The target was a BlaI/MecI/CopY family transcriptional regulator from Gammaproteobacteria: MIDFMSLSDFELEVMQLFWVHKEASAPQIHKLIEQKRAVKYTTVKTIIDRLEKKHSLKRSRTEGRTIFYAPISEKQTVSTPLIKEFINKVFLGKSRPLAAHILEEEELTLEDIEYLETLLKERKKDLK

The starting design was a 92-residue helical minibinder: GKSAGELQLEYFEKAVKRAAKPGAESDELYQEMGNVMDAAEDMSISDLRLAIRKLNKGIRKMKKSKKKNKQAIIDDLEDALELVKDELKAKQ

Structure prediction before any mutation:
Amino acid sequence: MIDFMSLSDFELEVMQLFWVHKEASAPQIHKLIEQKRAVKYTTVKTIIDRLEKKHSLKRSRTEGRTIFYAPISEKQTVSTPLIKEFINKVFLGKSRPLAAHILEEEELTLEDIEYLETLLKERKKDLK
Amino acid sequence: GKSAGELQLEYFEKAVKRAAKPGAESDELYQEMGNVMDAAEDMSISDLRLAIRKLNKGIRKMKKSKKKNKQAIIDDLEDALELVKDELKAKQ
Repeated sequence: MIDFMSLSDFELEVMQLFWVHKEASAPQIHKLIEQKRAVKYTTVKTIIDRLEKKHSLKRSRTEGRTIFYAPISEKQTVSTPLIKEFINKVFLGKSRPLAAHILEEEELTLEDIEYLETLLKERKKDLK
Repeated sequence: GKSAGELQLEYFEKAVKRAAKPGAESDELYQEMGNVMDAAEDMSISDLRLAIRKLNKGIRKMKKSKKKNKQAIIDDLEDALELVKDELKAKQ
């Protein structure tokens, strides 16, 4: 189980790029960040190395001398354990009170409601 | 024969020569720069000293080149050089 609480803001920024692009080399990640702000290549490379050591990234393949990395877990997979831990600690393991809270306390648009209906419809199929 | 570090540094040196040409892509050099950084933790003191010499040589070659965007590459090479120097210091 990956501990999200240990990832820095920059580490999360890099992980977001890997989740979007699925697979990338360190030079490719460096180029992507440079489109937004100045960053040293050594800083990006160090972050990727840390994420690999933390088992957030794996080396997915090598093409010639180029090393590519991919995320070990999808963004959803990593966020689910954090949500479960929150539910367990705050809502005593009960997802129904959390769902009620979201529907009652959050400012939801019609678009948000339609999206939630789609998710419920899909989940209902899986339960049958 | 050559150590794994010496072979790595040969790949790096070739990548610098190719990247220094006007209009050349730098992706290979950045990949090899990262490969040197990955290898540095396991390099002997003698291979780390060789890496410092090759990085300094690469910086000089890039400074002499006619490549338009060379300053960003030089800055990144200098940062990599400092990381290798730090590794050597840690092993002494």

The target site combined basic residues (K31, K40, K45, R59, R65) with a patch formed by P27, H30, Y41 and T42. Binder helix 2 lay across it, helix 1 reached target R65, and helix 4 met target K40, Y41 and T42. All structures and binding outcomes below were computational predictions, and none was measured. Each mutant was made from, and compared with, the best design so far, called the parent sequence.

The first mutant, M37Q/K61I, scored above the starting design. In binder helix 2, M37 had rested against target T42 and K45. Glutamine kept those contacts, and its amide added hydrogen bonds to target T46 and the T42 backbone, a plausible source of the gain. Binder position 61, in helix 3, had no lasting target contact before or after, though an indirect effect could not be excluded. Both swaps entered the parent sequence.

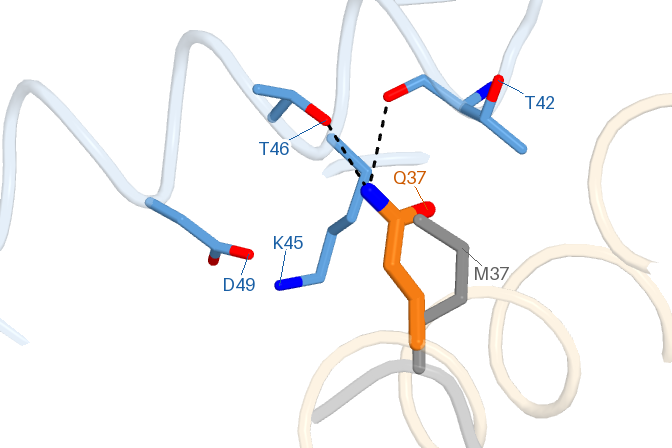
Binder swap M37Q beside target T42, K45 and T46, with the old side chain gray, the new one orange and target residues blue. Throughout, dashed lines are the polar contacts of just the one model drawn; a bond that most other predictions lack is treated as absent in the text.

Y11→W/Q31→Y scored far below the parent sequence. Binder Y11, in helix 1, had lain against target R65, and binder Q31, in helix 2, against target P27 and T66. Larger aromatic side chains may have crowded these sites, but the mutant could not be placed reliably on the target, so its contacts were unknown.

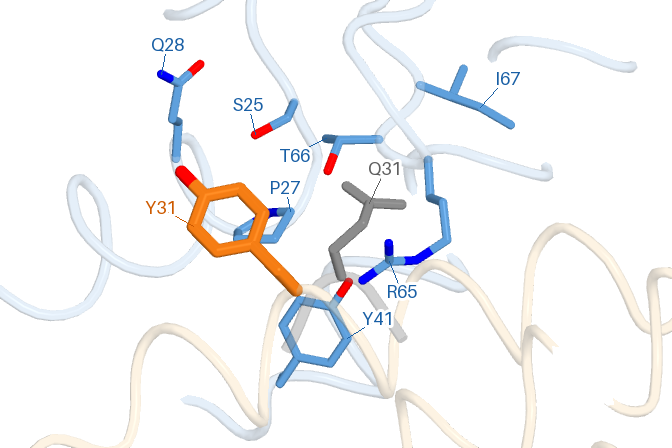
Binder swap Q31→Y near target P27, R65 and T66.

Q31→R/E32→Q/D79→N also underperformed badly in silico. Binder E32 had formed a salt bridge with target R65, and binder D79, in helix 4, with target K40. The swaps removed both acids and added a positive charge facing an already basic surface. That may have been unfavorable, although no dependable model of the complex emerged.

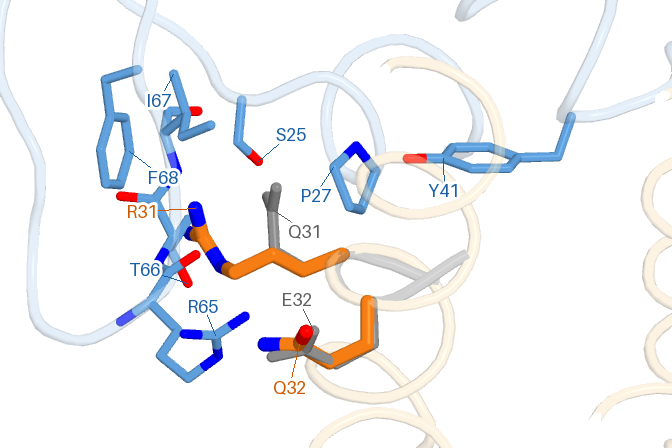
Binder swaps Q31→R and E32→Q, overlaid on the parent complex near target P27, R65 and T66.

With D27→M/Q37→E, the design scored far below its parent. The binder settled in a different orientation. Its M27, in helix 2, touched target F10, R37 and V39 where aspartate had paired with target K31. Its E37 paired with target R50, abandoning the hydrogen bonds to target T42 and T46. The new contacts evidently did not make up for the original arrangement.

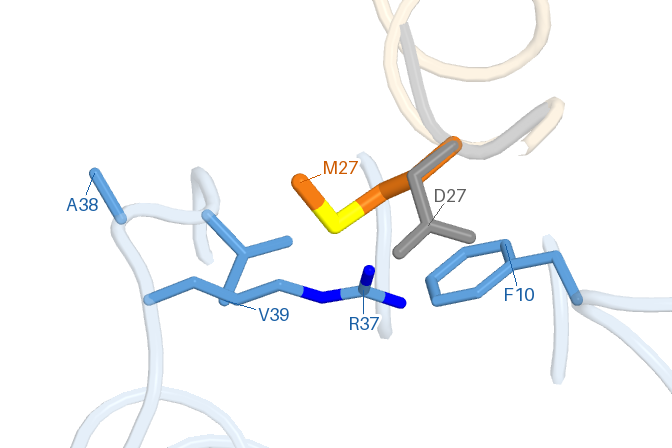
Binder swap D27→M in superimposed models, with target F10, R37 and V39.

D27→G/A80→Y underperformed by a wide margin as well, and again the binder shifted. Glycine had no side chain to pair with target K31 and only grazed target D9, F10 and R37. In binder helix 4, A80 had brushed target T42, whereas tyrosine brushed target T46. Both displaced mutants lacked binder D27, suggesting that it helped orient the binder, though neither changed it alone.

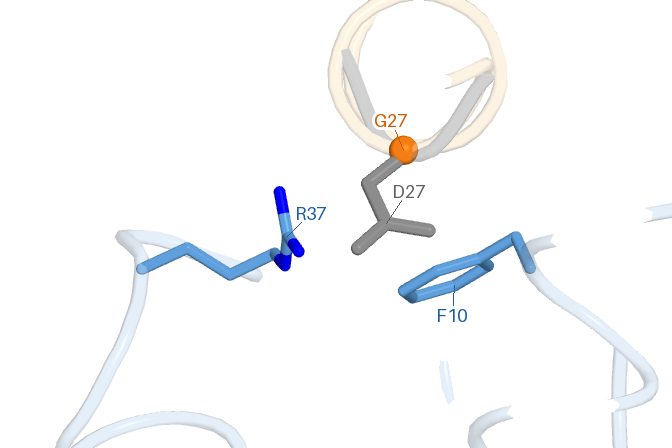
Binder swap D27→G in superimposed models, with target F10 and R37.

The mutant Q8→E/M33→I/Q37→M outperformed the parent sequence in silico. In binder helix 1, E8 turned a hydrogen bond with target R65 into a salt bridge. Binder I33, in helix 2, lay against target Y41 as methionine had. The restored binder M37 still covered target T42 and K45 without glutamine's hydrogen bonds, which therefore appeared dispensable. Elsewhere, binder D27 gained contact with target P27, binder D76 with target K40, and binder N35 hydrogen-bonded to the target R65 backbone. The added charge pairing was an attractive explanation, but no swap was isolated. This mutant, still carrying I61, became the parent sequence.

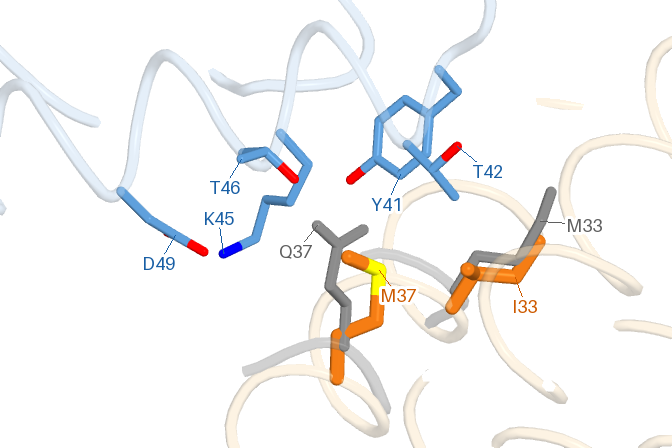
Binder swaps Q37→M and M33→I beside target Y41, T42 and K45.

D27→G/E32→M/D79→S scored below the new parent. Binder G27 lost the salt bridge to target K31, and binder M32 lay along target R65 without complementing its charge. Binder S79 still touched target T42 but offered target K40 only a hydrogen bond. The combined loss of charge pairing probably explained the decline.

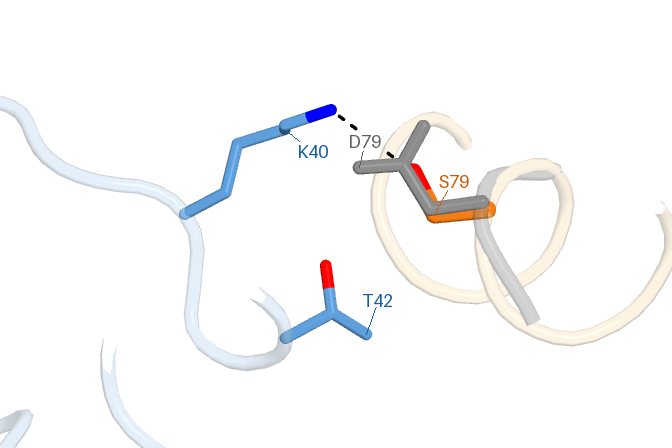
Binder swap D79→S beside target K40 and T42.

D38→R/D75→E/A80→T likewise underperformed in silico. In binder helix 2, D38 had bridged target K45 and R59 while lying near the acidic target D49. Arginine reversed the pattern, pairing with target D49 and E52 but facing like charges in K45 and R59, apparently a poor exchange. Binder positions 75 and 80, in helix 4, had little or no target contact with either side chain.

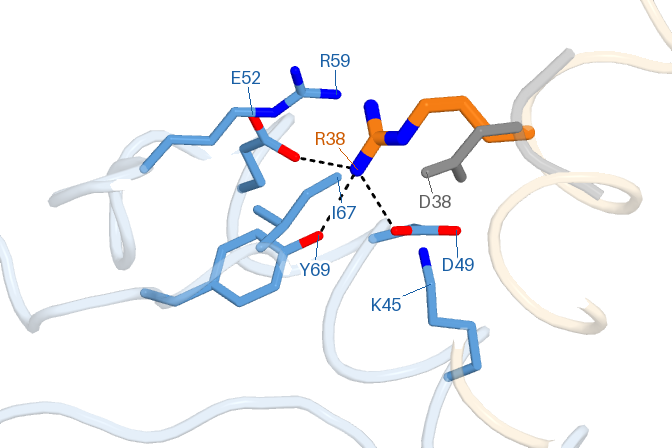
Binder swap D38→R among target K45, D49, E52 and R59.

The combination E8→Y/D38→R/D75→A scored far below the parent sequence. Binder R38 met the same mixed charges, and binder A75 only skimmed target K40, as aspartate had. In addition, binder Y8 hardly reached target R65, where glutamate had made a salt bridge. Giving up that pairing as well may have deepened the loss.

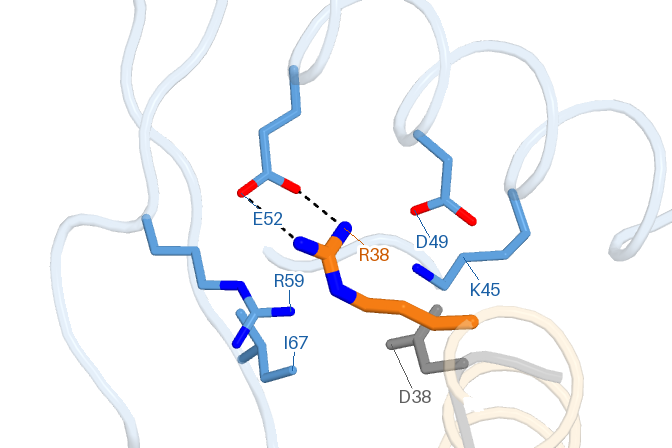
Binder swap D38→R with target K45, D49, E52 and R59.

Y30→N/M37→W/D38→E scored below its parent. Binder Y30, in helix 2, had spread across target P27, H30 and Y41. The smaller asparagine kept its backbone hydrogen bond to target Y41 but lost H30. Binder W37 and E38 both lost target K45, and the longer acid, though still paired with target R59, lay near target E52 as well as D49. Preserving hydrophobicity or charge seemed insufficient without the original shape.

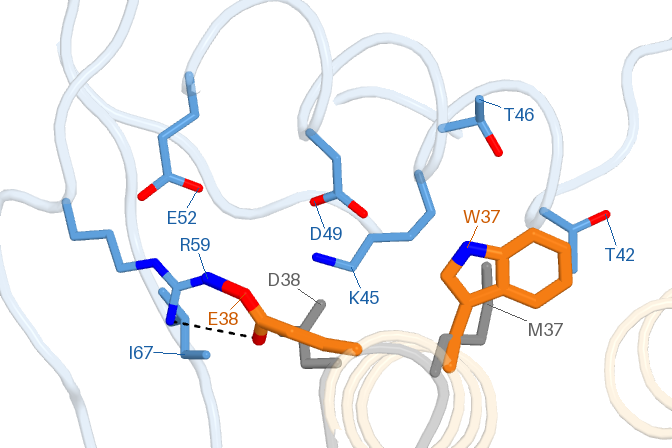
Binder swaps D38→E and M37→W near target T42, K45, D49 and R59.

E32→R/D75→Q underperformed severely in silico and yielded no trustworthy placement on the target. Binder D75 had been marginal to the interface, whereas binder E32 had paired with target R65. Putting arginine opposite arginine was thus the likelier cause, although the swaps were not separated.

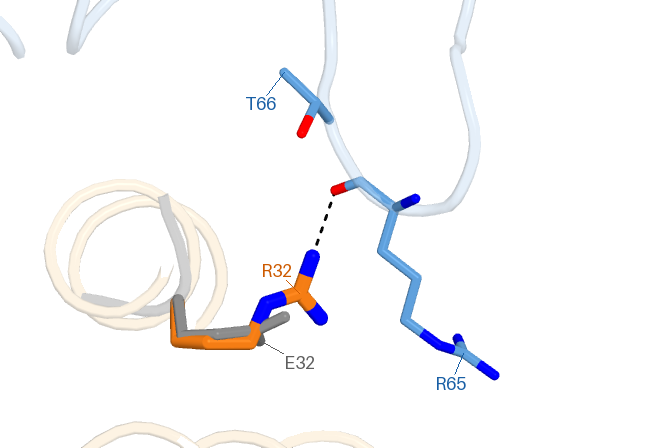
Binder swap E32→R near target R65 and T66.

The mutant D75→E/D76→I scored below the parent sequence. Binder position 75 stayed at the fringe of target K40. Binder D76, in helix 4, had hydrogen-bonded to the target Y41 and T42 backbone and to the T42 side chain. Isoleucine touched both residues but could accept no hydrogen bonds, which probably mattered most. Binder Y30 and I33 also lost contact with target H30 and Y41, respectively.

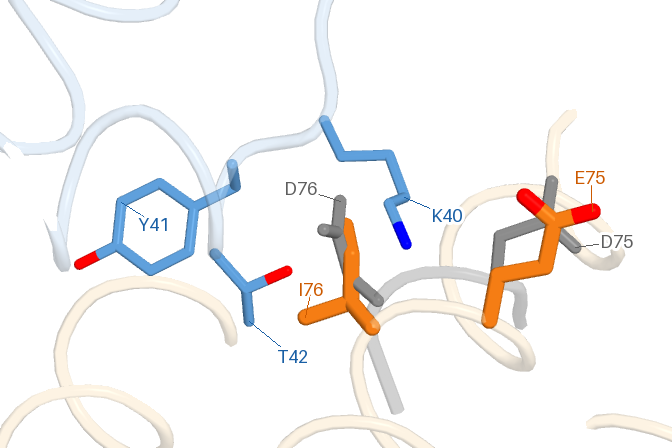
Binder swaps D76→I and D75→E beside target K40, Y41 and T42.

E8→K/Y11→F/M37→I underperformed the parent in silico. Binder F11 still lay against target R65, so that contact did not need the tyrosine hydroxyl. Binder K8, however, lost the salt bridge and scarcely met target R65. The shorter, branched binder I37 lost target K45 and only grazed T42. Either loss could have accounted for the result.

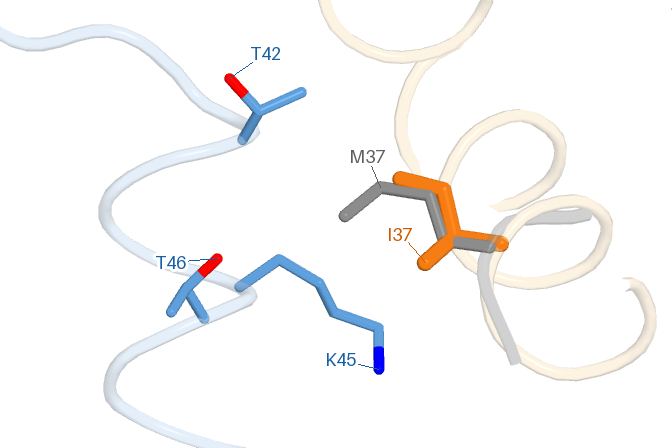
Binder swap M37→I beside target T42, K45 and T46.

For Y11→R/Q31→N/D76→Q, the design scored far below its parent. The swaps replaced the binder ring next to target R65 with a positive charge, shortened the side chain facing target P27 and T66, and lengthened and neutralized the one bonded to target Y41 and T42. The predicted complex was too uncertain to show which mattered.

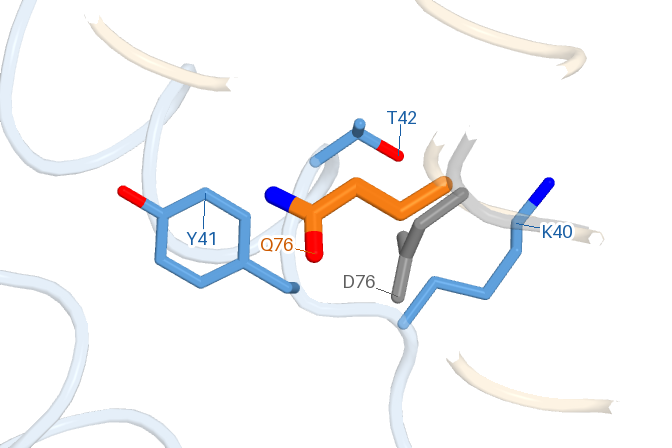
Binder swap D76→Q, overlaid on the parent complex beside target K40, Y41 and T42.

Y11→R/N35→H/D79→W also fell far below the parent sequence. Binder R11 stayed against target R65, bringing like charges together. Binder W79 touched target T42 but lost both the hydrogen bond to it and the salt bridge to target K40. In binder helix 2, H35 kept the hydrogen bond to the target R65 backbone and added contact with target R65 and I67, making it the least obvious suspect.

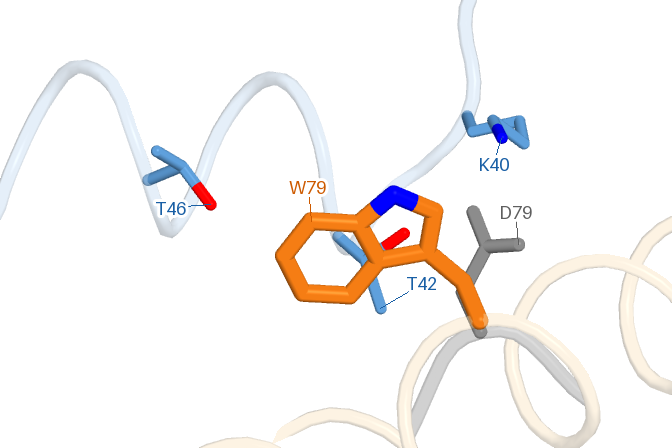
Binder swap D79→W near target K40, T42 and T46.

D47→E/D79→N scored about level with the parent sequence, which was retained. Binder position 47, in helix 3, made no persistent target contact in either form. Binder N79 lost target K40 but kept its contact and hydrogen bond with target T42. The K40 salt bridge therefore seemed expendable, pointing to the swaps at binder positions 27, 31 and 32 in the earlier mutants that had carried N79 or S79.

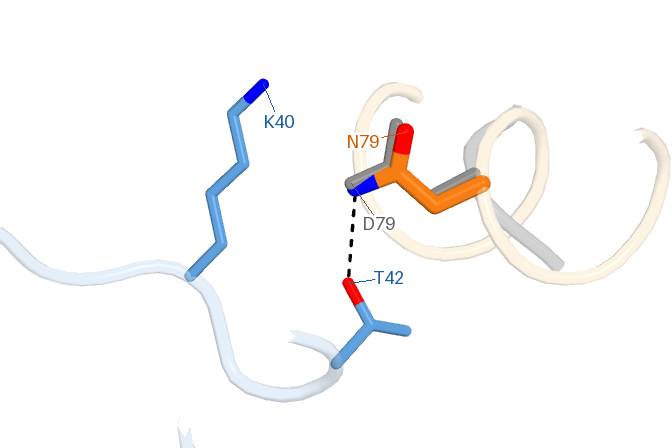
Binder swap D79→N beside target K40 and T42.

Y11→K/Q31→Y/D76→S underperformed heavily in silico. Lysine replaced the binder ring beside target R65, tyrosine added bulk opposite target P27 and T66, and serine may have been too short for aspartate's hydrogen bonds to target Y41 and T42. These remained conjectures, since this mutant, like every other one altering binder Q31, had no reliable predicted complex.

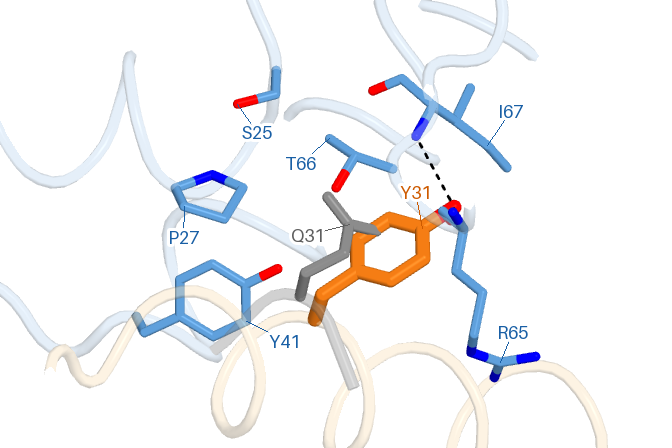
Binder swap Q31→Y near target P27, R65 and T66.

Y11→Q/Y30→M/D76→Q scored far below the parent sequence. Binder Q11 still touched target R65, but without an aromatic face. Binder M30 kept target P27 and Y41 but lost H30. Binder Q76 retained the hydrogen bond to the target Y41 backbone while losing target K40 and T42, and binder D79 also lost its hydrogen bond to T42. Several modest losses may have added up.

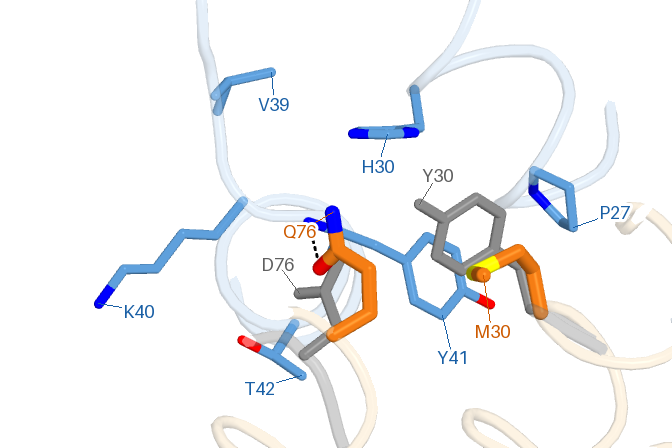
Binder swaps D76→Q and Y30→M near target P27, H30, Y41 and T42.

The best design was the sixth mutant, which scored far above the start and had a confidently predicted interface. Its net swaps were Q8→E, M33→I and K61→I: GKSAGELELEYFEKAVKRAAKPGAESDELYQEIGNVMDAAEDMSISDLRLAIRKLNKGIRIMKKSKKKNKQAIIDDLEDALELVKDELKAKQ

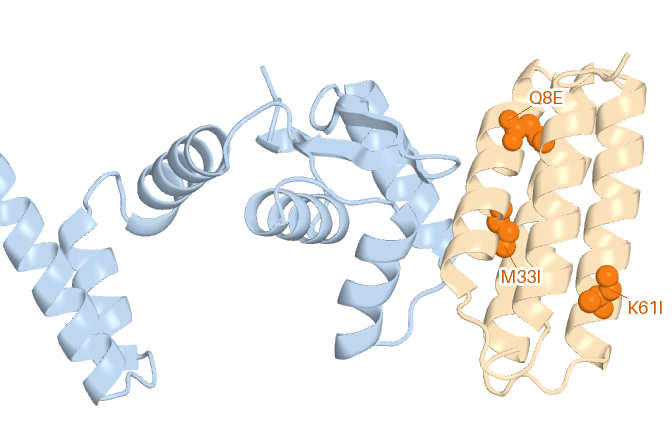
The whole final complex, with the target pale blue, the binder pale orange and side chains that differ from the start as orange spheres.

Although swaps were always tested in combination, the predictions favored a consistent pattern: acids facing the target's basic residues, around a closely fitted nonpolar center. They favored binder E8 and E32 at target R65, binder D27 at target K31, and the short binder D38 between target K45 and R59. In the center, they favored binder Y30 across target P27, H30 and Y41, a hydrophobic residue such as binder I33 on target Y41, and an unbranched methionine or glutamine at binder position 37 over target T42 and K45. Around these, they favored a tyrosine at binder position 11 against target R65, binder Q31 against target P27 and T66, and binder D76 hydrogen-bonded to target Y41 and T42. Binder position 79 accepted aspartate or asparagine, each bonded to target T42. The predictions disfavored positive charge near target R65, K45 or R59, bulky aromatics at binder positions 31, 37 and 79, and replacements for binder Y30 or D76 that gave up part of their contacts.